# Varying a minibinder against a NUDIX hydrolase

The target is a NUDIX hydrolase: MHKQPSLAADCVVFDPAGRLLLIRRKNPPFRGQYALPGGFVDYGERMEEAALRELREETGIEGRIVRLIGVYSRPDRDPRGHCVSAAYLIEAGSHKAVAGDDAAEAEFVSNFRAEKLAFDHDEIVADALAQRDGPKSA

The starting minibinder is: GLEKILEALEKIFIKNGLPPEAARKFAEEVVKEVMEIVKAEGITGEKEILKKFEEQLELAFKDVDQDILRDLREWFRNQ

Backbone model:
């Protein structure tokens, strides 16, 4: 059988103060670095369901999908192997994060632009901000 | 020592489809990250260090690539 890419879903969540929800990775790769909440899609699961499930599991936050930010598909974005991610902008129902078993920390970070994020998550965040600050921004 | 683990990781990653440069870079990253844990936990025995590598590689690849895990498990079994 031929190998297939893995599928992941990642979550971009801002609080009312403009802080970005981040987790710290517990295991390699990028152990100890900030990353967006997210993870692999389970068989039989919609991409949006995976995003919301991973958000809840990693941070304790319930949310709703606002929109798809983009699909991130460079074959080398995950050093473990070929992984394609869909990133979603999510509106949270709560802004108190509690780290789950797979994350060392979960928190809303105000100085997130100064952080180097795991994988290609810096690109995802930059895209999310550009969509917010599009042609209608002054 | 660590040369054996690094060489094994690189070969297993290449066998399972990573380009050679990417395989080497990731193998080096794994060795670095696991040795940071070994140091932090005060592990000094050669056998215990190998066990820590096996544990961390299981965690890294558990949901990613079963072919890599199979090859890793076989390598560790023969050490």
């Amino acid at each position: 059988m031929h190998k297939q890419p893995s599928l992941a879903a990642d979550c971009v969540v801002f609080d009312p103060a403009g802080r970005l929800l981040l987790i710290r990775r517990k295991n390699p790769p990028f152990r100890g670095q900030y990353a967006l909440p997210g993870g692999f899609v389970d068989y039989g699961e919609r991409m949006e369901e995976a995003a919301l499930r991973e958000l809840r599991e990693e941070t304790g936050i319930e949310g709703r999908i606002v929109r798809l930010i983009g699909v991130y598909s460079r074959p080398d974005r995950d050093p473990r192997g070929h992984c394609v991610s869909a990133a979603y902008l999510i509106e949270a129902g709560s802004h108190k994060a509690v780290a789950g078993d797979d994350a060392a920390e979960a928190e809303f970070v105000s100085n997130f632009r100064a952080e180097k994020l795991a994988f290609d998550h810096d690109e995802i965040v930059a895209d999310a901000l550009a969509q917010r600050d599009g042609p209608k921004s002054a | 020592g660590l040369e054996k683990i690094l060489e094994a990781l690189e070969k297993i990653f290449i066998k399972n489809g990573l380009p050679p440069e990417a395989a080497r870079k990731f193998a080096e990253e794994v060795v670095k990250e696991v040795m940071e844990i070994v140091k932090a936990e005060g592990i000094t025995g050669e056998k215990e260090i190998l066990k820590k590598f096996e544990e961390q590689l299981e965690l890294a690849f558990k949901d990613v690539d079963q072919d890599i895990l199979r090859d890793l498990r076989e390598w560790f079994r023969n050490q």

All structures and binding outcomes described here come from computation, not from measurement.

## Around the target's R80 and R31

The first variant, L18→F in a binder loop, is a poorer predicted binder than the starting design, which remains the parent sequence. L18 only grazes the target's P79 and R80, yet with phenylalanine the binder cannot be placed reliably on the target. The rigid ring may fit this loop less well than leucine.

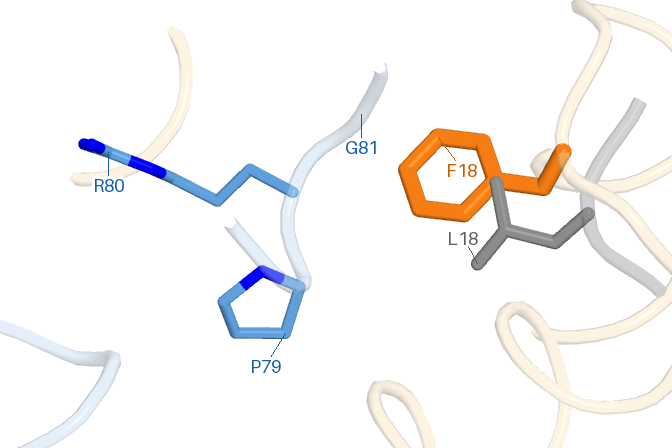
L18→F beside the target's P79, R80 and G81, with the old side chain gray, the new one orange and target residues blue. Dashes in these pictures mark polar contacts in a single prediction; the discussion ignores those that don't recur across predictions.

I37→E, in helix 2, also gives a poorer predicted binder. Isoleucine rests against the target's R31. A glutamate could in principle pair with that arginine, but no dependable complex emerges, which suggests that nonpolar contact with the arginine's long side chain is more useful here.

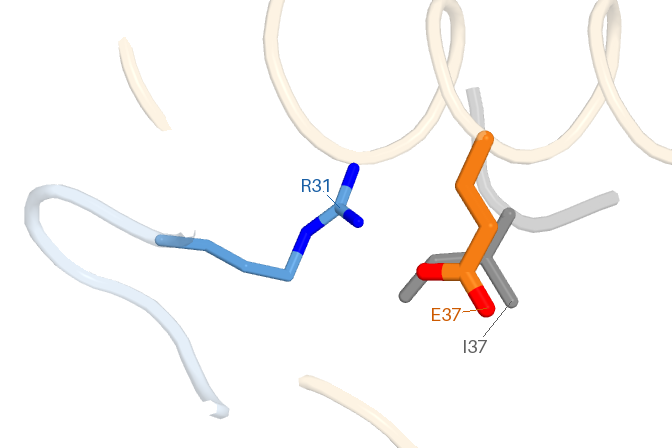
I37→E next to the target's R31.

Combining L59→S in helix 3 with V64→A in the following loop makes a poorer predicted binder. In the parent sequence, L59 lies against the target's N27, and V64 against its F40 and R80. Both mutations remove nonpolar surface, a possible reason why the variant's placement is uncertain, but their effects cannot be separated.

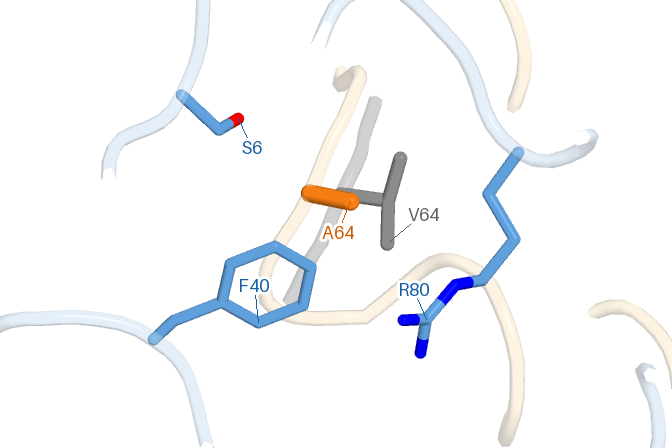
V64→A with the target's S6, F40 and R80.

With A60→Q in helix 3, the design is a poorer predicted binder. A60 hydrogen-bonds to the target's R80 through its own backbone, which glutamine could also do. The variant nevertheless has no convincing bound structure, so the longer side chain may hinder the close approach that this bond needs.

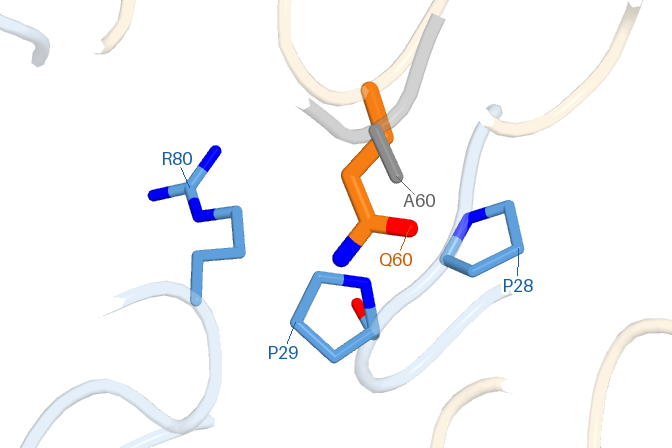
A60→Q among the target's P28, P29 and R80.

The variant carrying V64→E in the loop and I68→E in helix 4 is a poorer predicted binder. V64 sits against the target's F40 and R80, while I68 just brushes R80. Although the glutamates complement the arginine's charge, the binder finds no settled position, perhaps because charged groups are costly to shield from water.

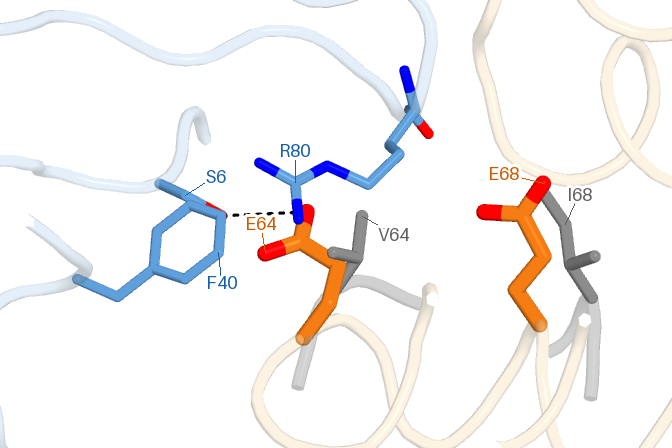
V64→E and I68→E near the target's S6, F40 and R80.

L18→F returns alongside F26→L in helix 2, and the result is a poorer predicted binder. F26 nestles against the target's P29, P79 and R80, while L18 skims the last two. The variant's contacts cannot be assigned with confidence. Since L18→F is unfavorable alone, this says little about leucine at position 26.

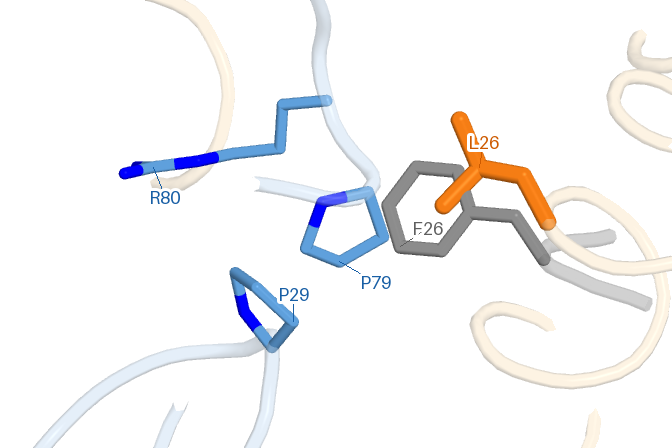
F26→L facing the target's P29, P79 and R80.

A60→W yields a poorer predicted binder, so the parent sequence is still the starting design. Where alanine allows a backbone hydrogen bond to the target's R80, tryptophan leaves no trustworthy complex. Polar glutamine and aromatic tryptophan both lose here, pointing to size as the likely problem.

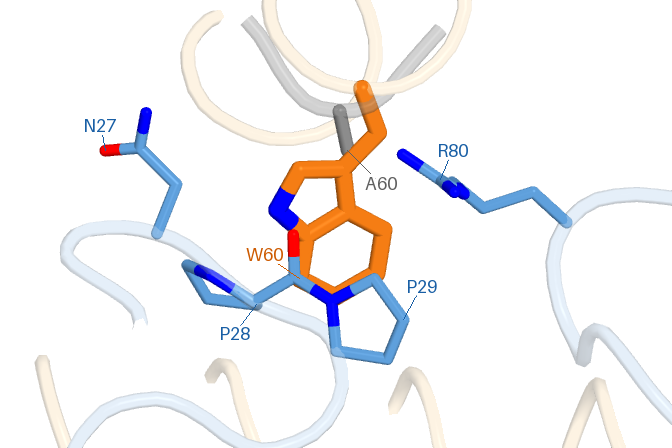
A60→W with the target's N27, P28, P29 and R80.

## Helix 2 and the target's proline-bearing loops

E29→M, in helix 2, makes a far better predicted binder and becomes the parent sequence. The glutamate has no lasting contact with the target, whereas methionine lies against the target's P29 and F30. A flexible, nonpolar chain plausibly suits these rings much better than a carboxylate. Elsewhere, the binder's E33 gains contact with the target's F30 and a hydrogen bond to the backbone of its R31, and the binder's Q56 hydrogen-bonds to the target's N27.

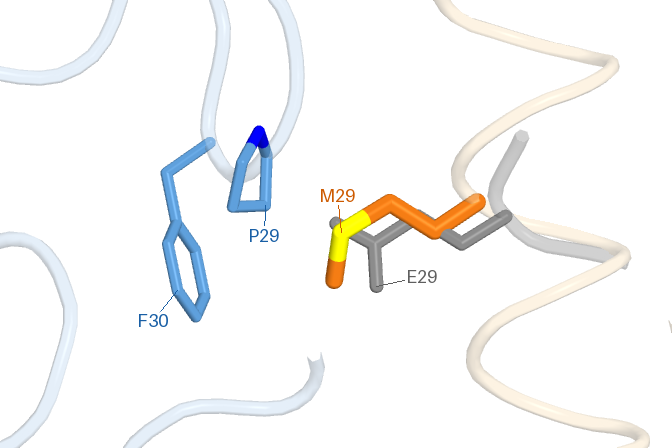
E29→M beside the target's P29 and F30.

Adding I37→Q and V64→Q to this parent sequence produces a poorer predicted binder. Q37 still leans on the target's R31, but Q64 keeps only the target's F40 and gives up R80. The binder's E36 also loses a salt bridge to R31. New contacts from the binder's Q56 and L59, to the target's P28 and N27 respectively, apparently do not compensate, and neither mutation is kept.

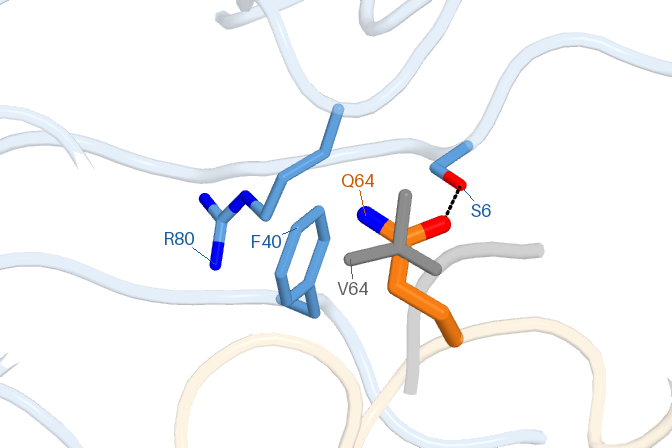
V64→Q with the target's S6, F40 and R80.

The F26→N variant is a far poorer predicted binder. In the parent sequence, phenylalanine covers the target's P79 and R80, while the small, polar asparagine reaches only P79. The changes spread: despite some new contacts, the binder's M29 shifts from the target's P29 to P79, and the binder's N16 loses its backbone hydrogen bond to the target's K3. Nonpolar bulk at position 26 seems to help seat the whole interface.

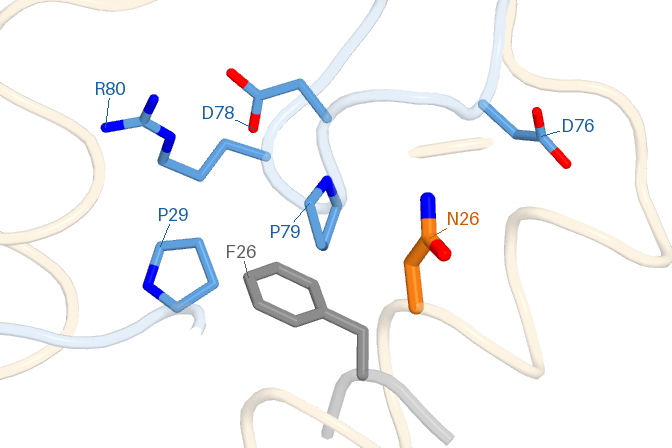
F26→N among the target's P29, D76, D78, P79 and R80.

M29→I likewise gives a much poorer predicted binder. Methionine spans the target's P29 and F30, but isoleucine scarcely reaches P29. The binder's E36 and Q56 also lose their polar links to the target's R31 and N27. Isoleucine is shorter and branches near the backbone, so hydrophobicity without reach is probably not enough.

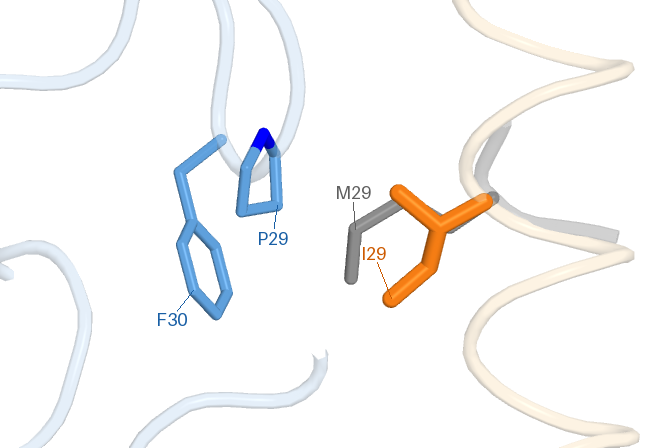
M29→I next to the target's P29 and F30.

With A22→Q in helix 2, the design is a better predicted binder, and the mutation joins E29→M in the parent sequence. Alanine makes no persistent contact with the target. Glutamine extends to the target's D76 and hydrogen-bonds to the backbone of its D78 and P79, while the binder's F26 regains contact with the target's P29. Loops often leave backbone groups unpaired, which may explain why an amide suits this spot.

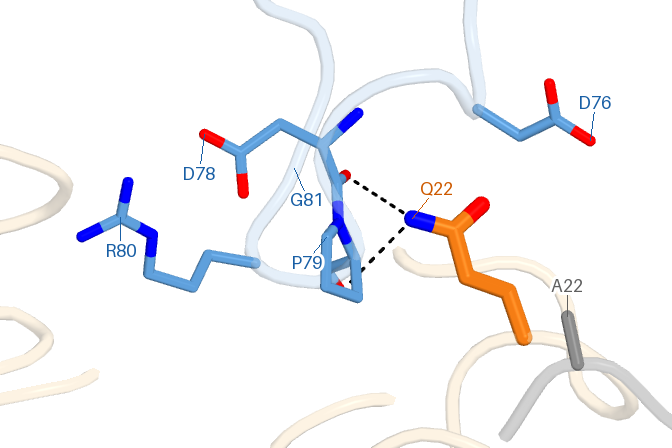
A22→Q with the target's D76, D78, P79, R80 and G81.

M29→W turns the new parent sequence into a far poorer predicted binder. Methionine's fit against the target's P29 and F30 gives way to a complex too uncertain to interpret. Tryptophan offers ample nonpolar surface, but its broad, rigid ring probably cannot adapt to the site as methionine does.

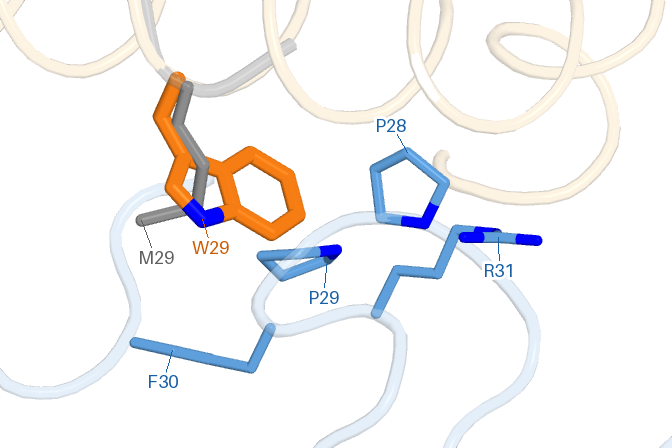
M29→W, overlaid on the parent sequence's pose, with the target's P28, P29, F30 and R31.

## The binder's loops and the length of helix 2

The loop mutation L18→Q results in a poorer predicted binder. In the current parent sequence, leucine rests on the target's R80, and glutamine trades this for a hydrogen bond to the backbone of the target's P79. Meanwhile the binder's Q22 loses its own bond to that backbone, its A60 loses the bond to R80, and its F26 leaves the target's P29. A new hydrogen bond can apparently cost more than it adds.

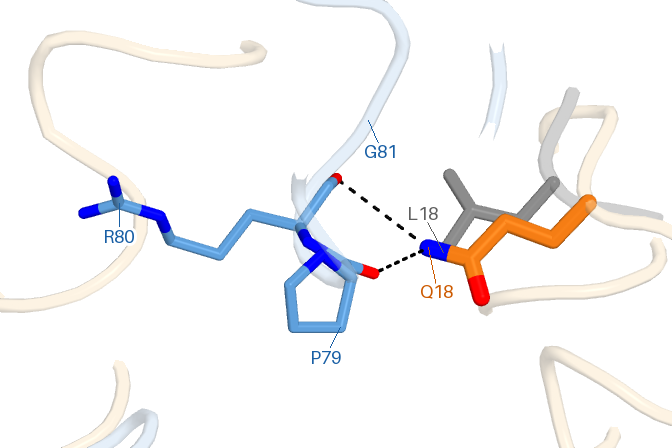
L18→Q beside the target's P79, R80 and G81.

Together, F26→I and A40→E in helix 2 make a better predicted binder, and both enter the parent sequence. Isoleucine keeps phenylalanine's contacts with the target's P29, P79 and R80, so a ring appears unnecessary. The binder's A40 has no stable partner on the target, whereas E40 forms a salt bridge with the target's R31. The binder's Q22 and E33 also settle against the target's P79 and P29 respectively, while its L18 eases away from R80. The salt bridge is a tempting explanation, but neither mutation is tested alone.

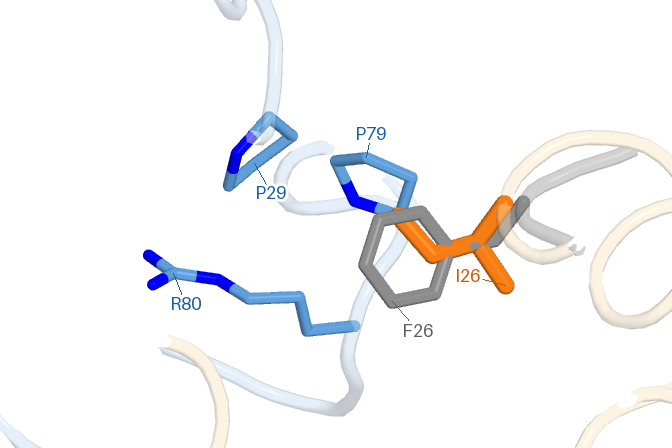
F26→I facing the target's P29, P79 and R80.

L18→E is a far poorer predicted binder than this parent sequence. Leucine now only skirts the target's P79, R80 and G81, yet with glutamate no reliable bound arrangement appears. Such light contacts do not explain so large a drop. Leucine may instead support the shape of the binder's own loop, which would also fit the results with phenylalanine and glutamine.

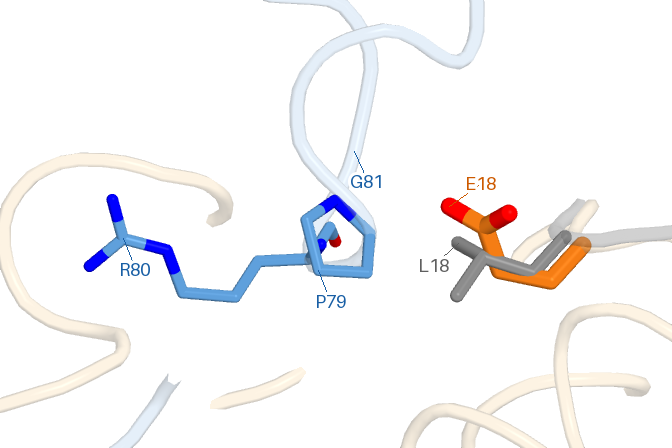
L18→E, overlaid on the parent sequence's pose, with the target's P79, R80 and G81.

Pairing I37→R with V64→S gives a much poorer predicted binder. In the parent sequence, I37 lies along the target's R31, while V64 touches the target's F40 and R80 and hydrogen-bonds through its backbone to the target's S6. The variant cannot be positioned with confidence. Arginine may repel R31 and serine offers little nonpolar surface, so either or both could be responsible.

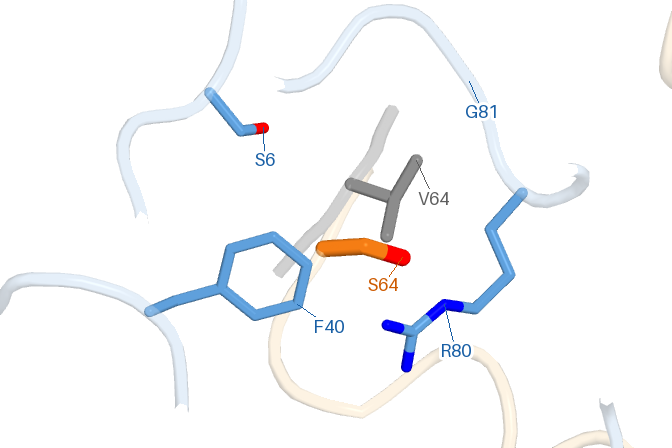
V64→S with the target's S6, F40, R80 and G81.

## The interface as a whole

The best design carries A22→Q, F26→I, E29→M and A40→E, all in helix 2. It is a far better predicted binder than the starting design, and its interface is modelled with confidence.

Its sequence is: GLEKILEALEKIFIKNGLPPEQARKIAEMVVKEVMEIVKEEGITGEKEILKKFEEQLELAFKDVDQDILRDLREWFRNQ

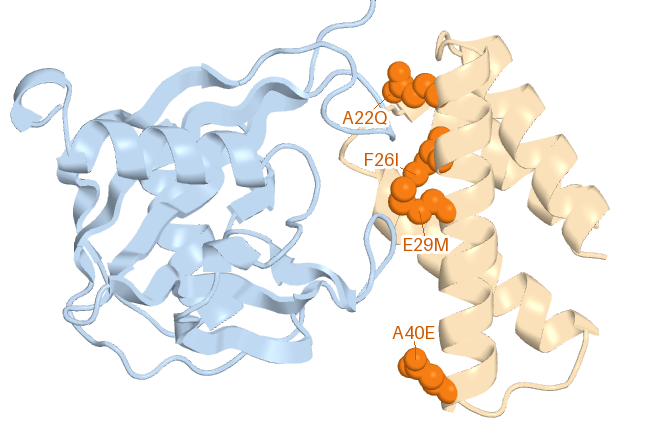
The whole final complex, with the target pale blue, the binder pale orange and side chains that differ from the start as orange spheres.

The predictions favor a binder whose helix 2 presents well-fitted nonpolar side chains to the target's loops. Position 29 does best with methionine against the target's P29 and F30, and position 26 with isoleucine or phenylalanine against its P29, P79 and R80. Polar residues flank this patch. Glutamine at 22 bonds to the backbone of the target's D78 and P79, and glutamate at 33 to that of its F30 and R31. Glutamates at 36 and 40 pair with the charge of R31, while isoleucine at 37 lies against it.

Beyond that helix, the predictions favor keeping the binder's L18, a small A60 and a nonpolar V64 near the target's R80, where the binder's F61 also rests. The modelled interface further includes the binder's N16 and D65 at the target's K3, and its Q56 at the target's N27, though these are never varied.

The predictions disfavor glutamate, isoleucine or tryptophan at 29, asparagine at 26, larger side chains at 60, and every replacement tried at 18. Variants with polar or charged residues at 37 or 64 also fare worse, although most carry paired mutations. Against this target, new polar groups appear most useful where they add a contact without displacing a nonpolar one.